# Designing a minibinder against a 4Fe-4S dicluster protein

The target is a 4Fe-4S dicluster domain-containing protein from Ellagibacter isourolithinifaciens.

Target sequence: MTGKAMLLDYQWCTGCHSCEVACQMEHGYKDGRSGVVVSTIGPWDLDDGMWQYDNVVNFTNLCDFCAGRAALGKGPSCVQHCQANALKFGDPLELAVEAASGHKKLLIVP

Starting binder: QSEAERRSMDLILSLVEKKLNSDDANERLYIFVDIRLVSSSGSSKIIIDADIILYRRNDDGDVVPVYQHYFHSEIILN

Computed backbone of the complex, before any changes:
């Protein structure tokens, strides 16, 4: 449907939840519903003295990837409002190349 | 670039192309990629991890994984 993908560079995601608020304001959701959800992984120790503490952004069934904004030539509200610039929405193959050469990348192809 | 990096990129691109050719609106493809340098006690290595998960909504409306593949490679640096 969209022909596009979302790339999260979760090395940079701070877990600030601005993407959730932007989604709620764009679509008028109430009562804590959102098309985007931030989840925290960790903190905990890994076996070799490494540790994990990450924030990951996922997209619920309410998310239509801002189709209304796309019709006006705009990108998703969550992407625009991510202050860490951790989210990109674009060509799936270009973003796949970026993901495949990176550290802490999540590629979502709807 | 190393052979392992080339193979992981080829795998990821192939999976994305396959998903783009799919008409199944109930599918989402997730690919987690982590290429990191690990150094300890005077040794270094590059770790390449990719966790590929295809999620699908079942008849009950639950989103479940229907395919998962984990690719792991280590390249020792001298």

Every structure described here is computed rather than measured, as is every gain, loss or neutral result.

## The binder's first helix and first strand

The first variant puts isoleucine in place of Val16, valine in place of Tyr30 and glutamine in place of Arg57 in the binder, for a large predicted loss. Originally, Val16 rests against target Pro92, Leu93 and Val109, while Tyr30 hydrogen-bonds to target Asn58 and covers Leu106 and Ile108. The variant has no reliable bound model. Valine lacks tyrosine's reach and hydroxyl, a plausible cause, although no substitution is isolated.

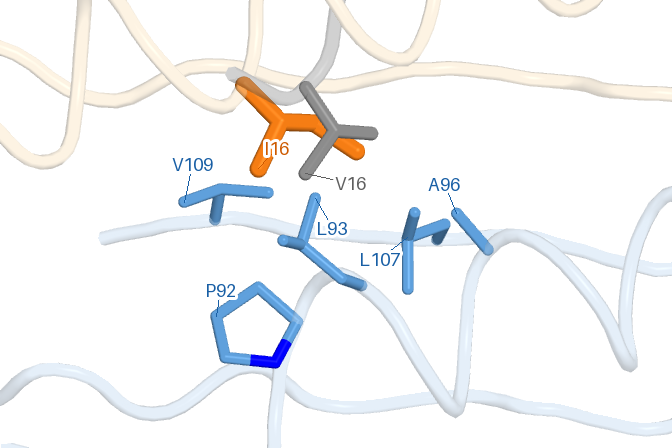
Isoleucine (orange) in place of Val16 (gray), with target Pro92, Leu93 and Val109 in blue. Dashes in these pictures mark polar contacts in a single prediction; the description keeps to bonds found in a majority of the models.

With phenylalanine in place of Leu20, methionine in place of Leu29 and proline in place of Asp34, predicted binding is much weaker. In the starting binder, Leu20 meets target Pro92 and Leu93, Leu29 pairs its backbone with target Val109, and Asp34 hydrogen-bonds to target His103. The new placement is uncertain. Proline often disrupts strands, but the other changes may contribute.

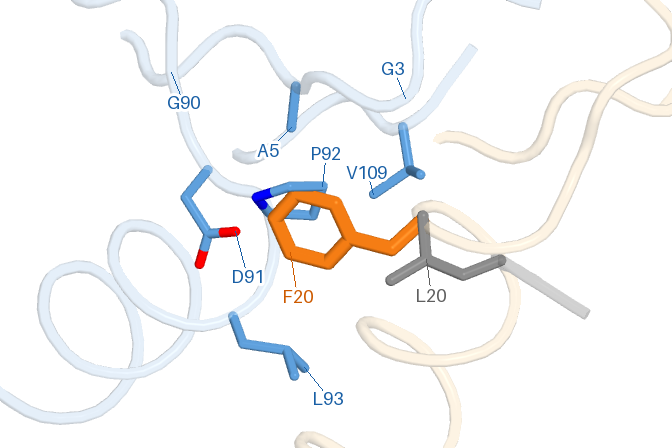
Phenylalanine in place of Leu20, overlaid on the earlier pose beside target Pro92 and Leu93.

Valine in place of Asp34 and alanine in place of Arg57 are expected to hurt badly. Asp34 engages target His103 and Lys104, whereas Arg57 only grazes target Asn61. That makes the missing aspartate the likelier culprit, though there is no dependable complex to inspect.

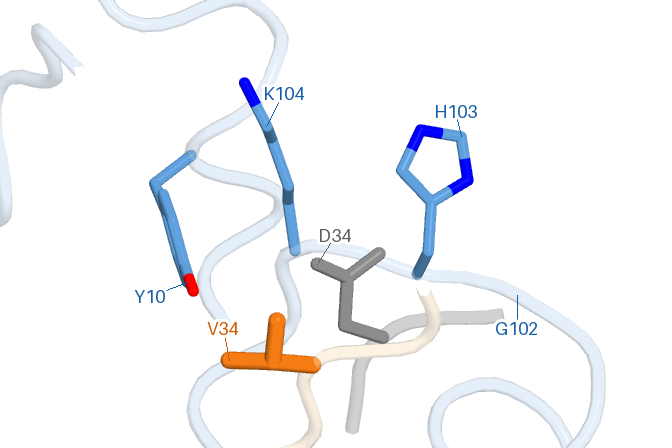
Valine in place of Asp34, near target His103 and Lys104.

Asparagine in place of Arg28, lysine in place of Tyr30 and lysine in place of Arg57 give a predicted loss. Arg28 normally hydrogen-bonds to the backbone of target Phe59 and lies against Phe59 and Phe65. Asparagine may be too short for that job, and lysine lacks Tyr30's ring, but the new contacts cannot be assigned.

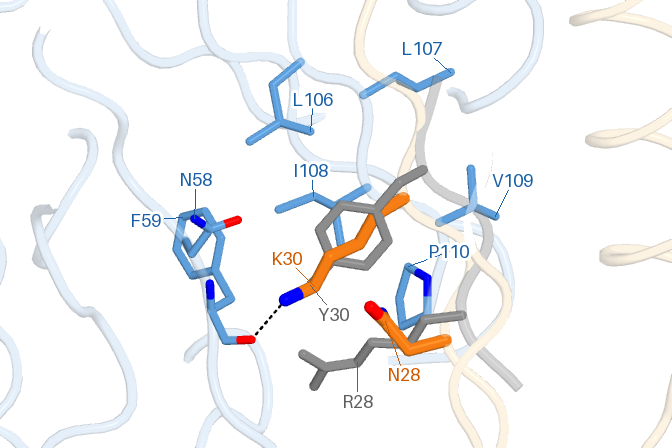
Lysine in place of Tyr30 and asparagine in place of Arg28, with target Asn58, Phe59 and Ile108.

Predicted binding is far weaker with aspartate in place of Glu17 and threonine in place of Lys19. Glu17 hardly reaches target Leu93, but Lys19 lies along target Val109 and hydrogen-bonds to the Pro110 backbone. The variant finds no convincing position, perhaps because threonine cannot span that distance.

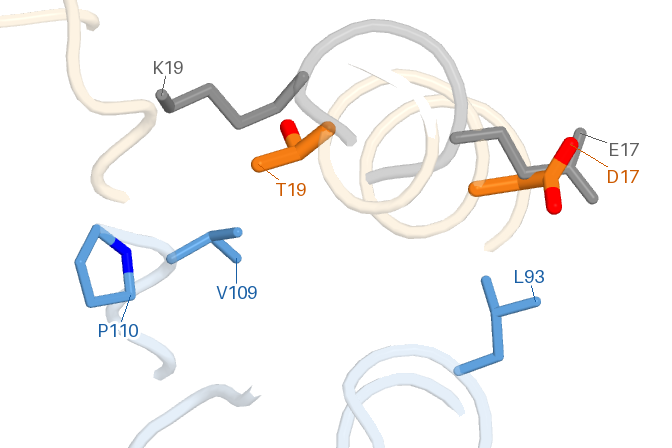
Threonine in place of Lys19 and aspartate in place of Glu17, overlaid on the earlier pose by target Leu93, Val109 and Pro110.

Arginine in place of Tyr30, on its own, is expected to hurt. This single substitution leaves the binding mode unresolved. Arginine can form hydrogen bonds, but a flexible, charged side chain probably suits target Leu106 and Ile108 less well than tyrosine's ring.

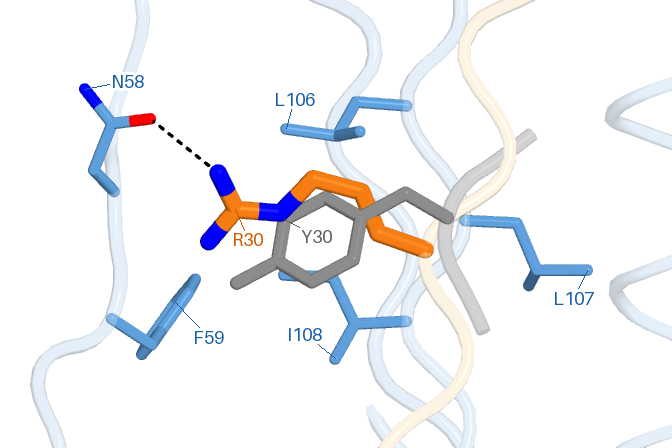
Arginine in place of Tyr30, near target Asn58, Leu106 and Ile108.

## The binder strand from Glu27 to Arg36

Serine in place of Glu27, histidine in place of Arg36 and isoleucine in place of Leu77 leave predicted binding about the same. Binder position 27 stays marginal, and position 77 has no consistent target contact. His36 settles against target Met50, where Arg36 only brushed target His103, with no net benefit. The starting design remains the current lead.

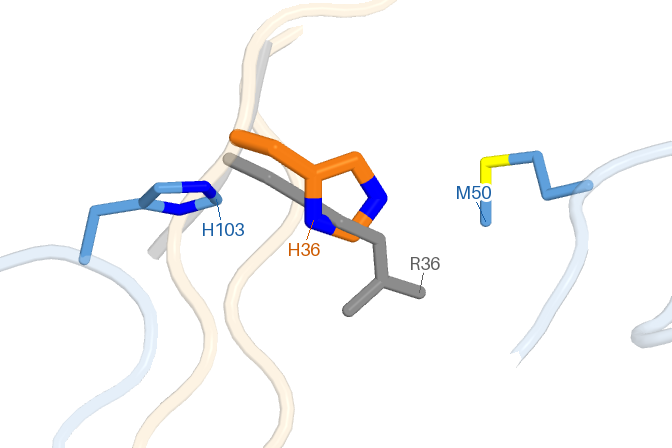
Histidine in place of Arg36, with target Met50 and His103.

Combining aspartate in place of Glu27, tryptophan in place of Tyr30 and valine in place of Ile31 brings a large predicted loss. No trustworthy complex emerges. Tryptophan may not reproduce tyrosine's hydrogen bond to target Asn58, and valine offers target Leu107 less surface than Ile31 does. These possibilities cannot be separated here.

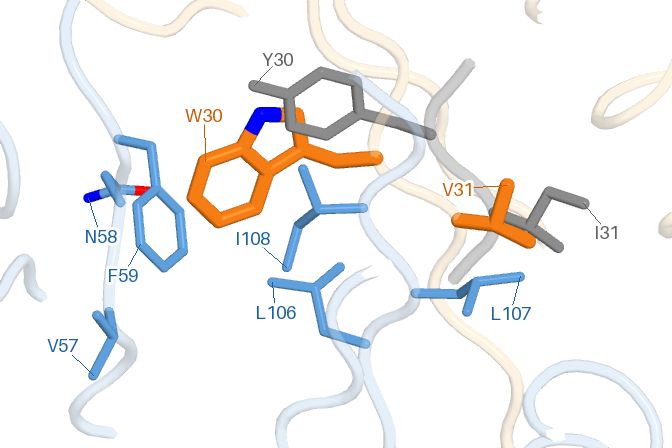
Tryptophan in place of Tyr30 and valine in place of Ile31, near target Asn58, Leu106 and Leu107.

Next come proline in place of Leu29, tryptophan in place of Asp34 and histidine in place of Arg36, and predicted binding is much weaker. The binder's position is again uncertain. His36 was tolerated earlier, so suspicion falls on the others: proline could disturb backbone pairing with target Val109, and tryptophan replaces the small polar partner of target His103.

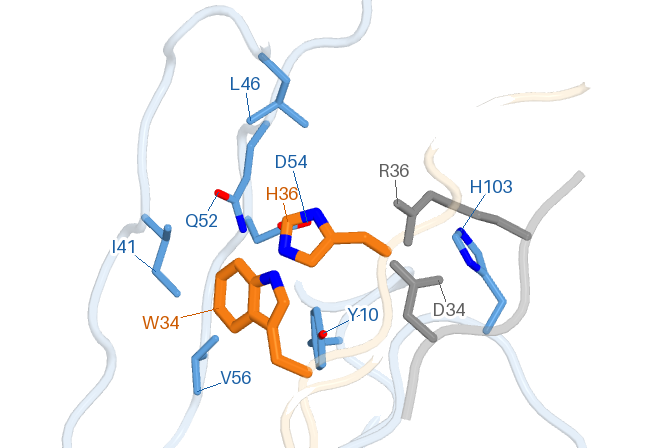
Tryptophan in place of Asp34 and histidine in place of Arg36, overlaid on the earlier pose near target Tyr10, Asp54 and His103.

Isoleucine in place of Arg36 produces a predicted loss. The variant cannot be placed reliably, and arginine's faint contact with target His103 does not explain why.

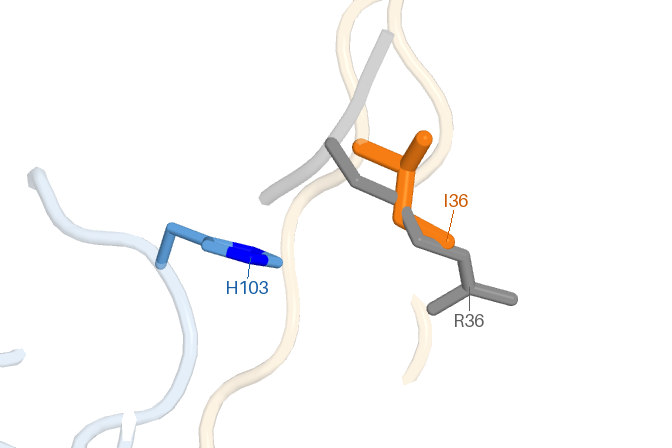
Isoleucine in place of Arg36, overlaid on the earlier pose beside target His103.

## The interface rim and the paired strands

Aspartate in place of Val63 produces a large predicted gain. The residue stays peripheral, trading a glancing contact with target Asn61 for one with Phe59. Elsewhere, binder Arg36 now rests on target His103, and binder Arg57 on target Asn61. The benefit may be indirect, perhaps through the new charge helping to position Arg57. This variant becomes the current lead.

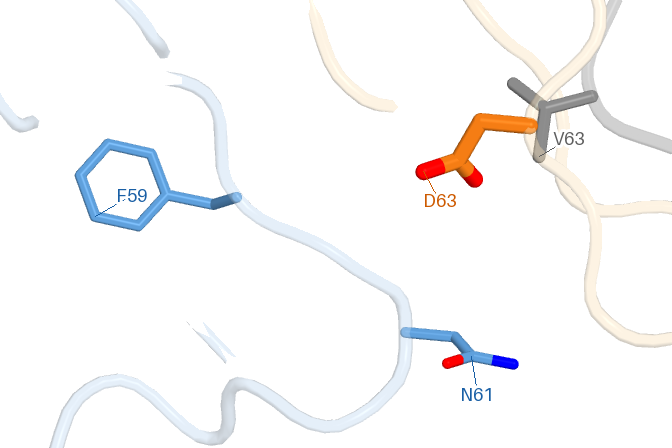
Aspartate in place of Val63, with target Phe59 and Asn61.

On that background, lysine in place of Phe32 is expected to hurt greatly. Phenylalanine contacts both Tyr10 and Leu106 of the target, while lysine keeps only Tyr10. Binder Val33, Asp34 and Arg36 also lose their packing against target Ala100, Lys104 and His103, respectively. Putting a charge on this hydrophobic patch seems to loosen the neighboring stretch of strand.

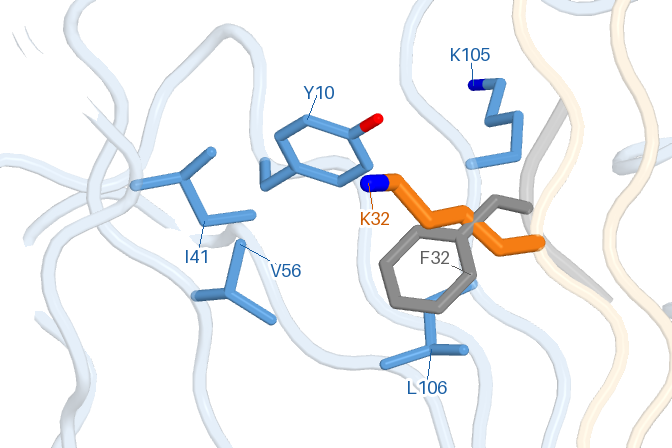
Lysine in place of Phe32, near target Tyr10 and Leu106.

Phenylalanine in place of Leu29 makes predicted binding far weaker. Leucine supplies both backbone pairing and side-chain packing at target Val109, and the variant has no well-defined bound arrangement. Both residues are hydrophobic, so the site probably cares about shape.

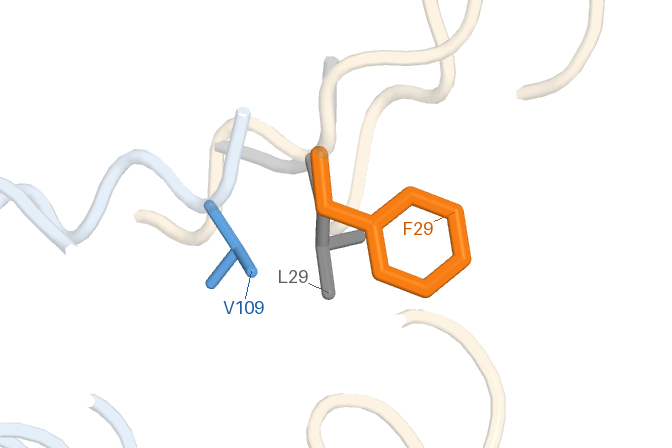
Phenylalanine in place of Leu29, beside target Val109.

A predicted loss follows from tryptophan in place of Glu27. Either side chain only skims target Val109 and Pro110. Binder Leu20 gains contact with target Leu93, but binder Arg28 loses a hydrogen bond to the backbone of target Thr60. The bulky ring may unsettle its neighbor while adding little itself.

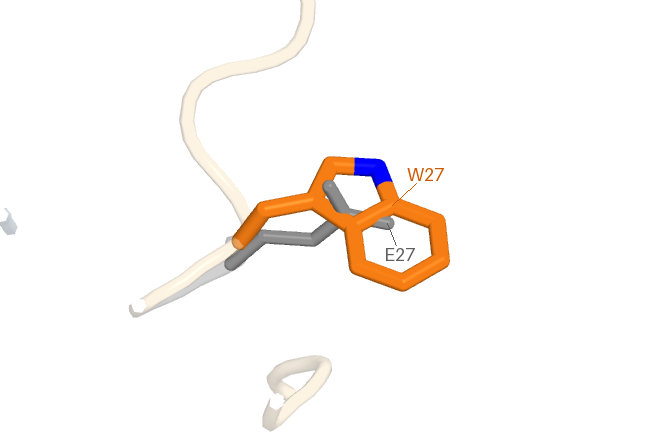
Tryptophan in place of Glu27, with no target residue close enough to draw.

With valine in place of Ile12 and leucine in place of Ile31, predicted binding is much weaker. Val12 keeps target Ala100 and adds Ala96. Leu31 retains the backbone bond to target Leu107 but stops packing against it, and binder Val33 loses its backbone bond to target Lys104. This suggests that isoleucine's shape matters at position 31, though the change is not tested alone.

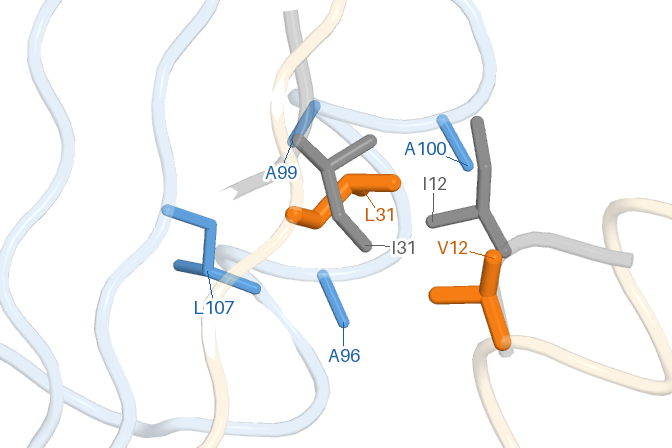
Leucine in place of Ile31 and valine in place of Ile12, with target Ala96, Ala100 and Leu107.

Threonine in place of Ile35 is predicted to be roughly neutral. Backbone pairing with target Gly102 survives, while packing against target Ser101 and Gly102 and a hydrogen bond to His103 disappear. Those contacts appear dispensable here. The current lead keeps Ile35.

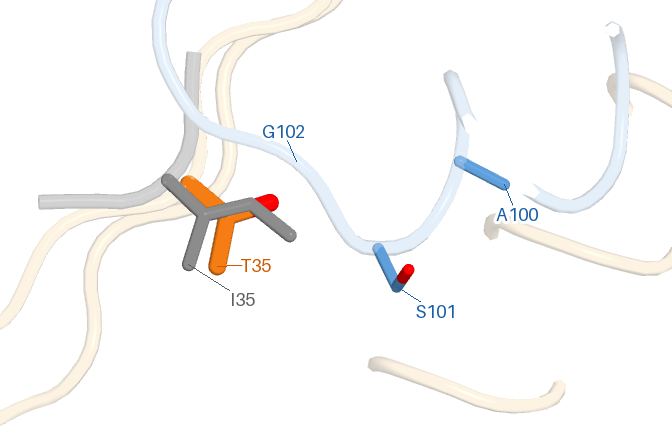
Threonine in place of Ile35, near target Ser101 and Gly102.

## The binder's loop, strands and helix face

Proline in place of Ala25 and alanine in place of Ser73 are expected to help. Ala25 only grazed target Met1, and neither new residue holds a target contact, although binder Leu20 gains packing against target Leu93. Proline might stiffen the loop before the binding strand, but the contacts do not settle the cause. Both substitutions join Asp63 in the current lead.

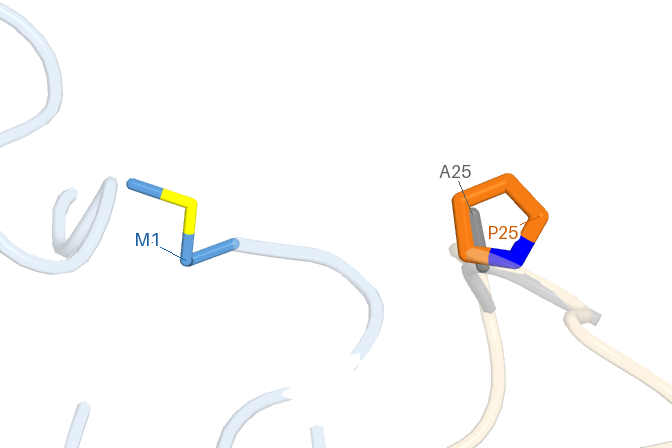
Proline in place of Ala25, with target Met1.

Tyrosine in place of Leu29 and alanine in place of Ile35 bring a large predicted loss. Both keep their backbone pairing but lose packing, against target Val109 and against target Ser101 and Gly102, respectively. Binder Val16 also leaves target Val109, and binder Arg28 loses a hydrogen bond to target Cys63. Since threonine was tolerated at 35 and phenylalanine was costly at 29, tyrosine is the stronger suspect.

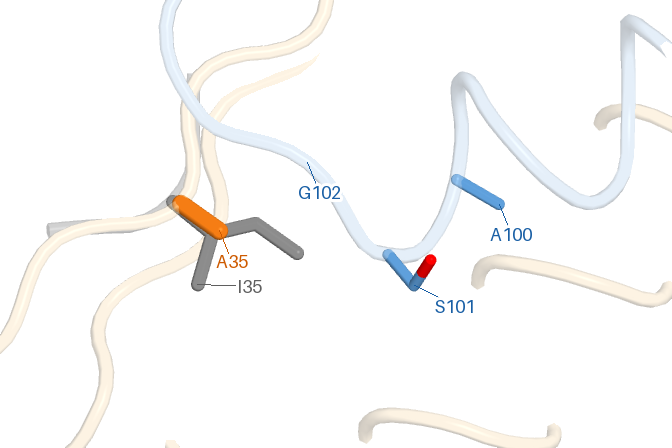
Alanine in place of Ile35, near target Ser101 and Gly102.

Leucine in place of Ser8, valine in place of Ile12 and arginine in place of Ile46 make predicted binding stronger. Leu8 just reaches target Ala100, Val12 preserves the existing contact there, and Arg46 has no persistent target partner. Binder Val38 gains contact with target Asp48, while binder Leu20 and Arg36 lose packing against target Leu93 and His103. No single substitution can take the credit, and all three are kept.

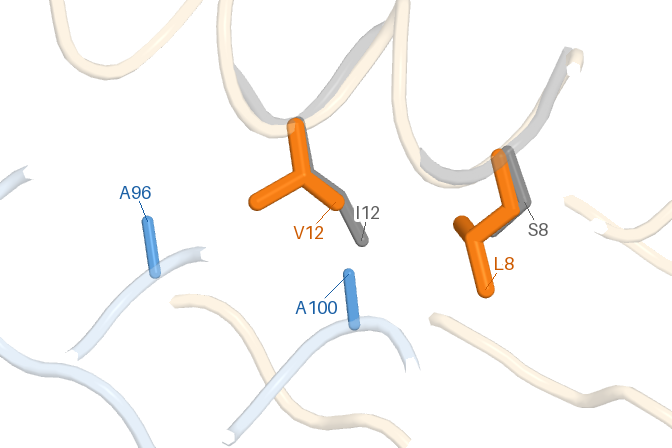
Valine in place of Ile12 and leucine in place of Ser8, with target Ala96 and Ala100.

## The whole interface

This last variant is the best overall. It carries Leu8, Val12, Pro25, Arg46, Asp63 and Ala73, and has a confidently modelled interface and much stronger predicted binding than the start.

Final binder: QSEAERRLMDLVLSLVEKKLNSDDPNERLYIFVDIRLVSSSGSSKRIIDADIILYRRNDDGDDVPVYQHYFHAEIILN

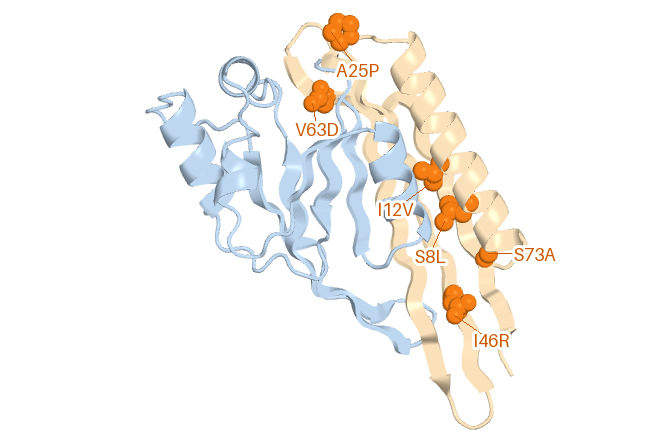
The final complex, with the target pale blue, the binder pale orange and side chains that differ from the start as orange spheres.

The predictions favor a binder strand whose positions 29, 31, 33 and 35 pair with the target backbone between Gly102 and Val109. Along it, they prefer leucine at 29 against target Val109, isoleucine at 31 against Leu107, tyrosine at 30 serving both polar Asn58 and hydrophobic Leu106 and Ile108, and phenylalanine at 32 between Tyr10 and Leu106. Binder Arg28 and Lys19 provide long hydrogen-bond donors to the target backbone, and Asp34 a short polar partner for target His103. Support for these three and for Ile31 comes only from combined substitutions.

The binder helix presents hydrophobic Met9, Val12, Val16 and Leu20 to the target helix from Pro92 to Ala100. At the rim, the predictions favor aspartate at binder position 63, and the final model has binder Arg36 in a salt bridge with target Asp48. They argue against aromatic rings at 29, positive charges at 30 or 32, tryptophan at 27, isoleucine at 36 and, probably, proline within the paired strand. The predicted gains all leave that strand's sequence intact and adjust the residues around it.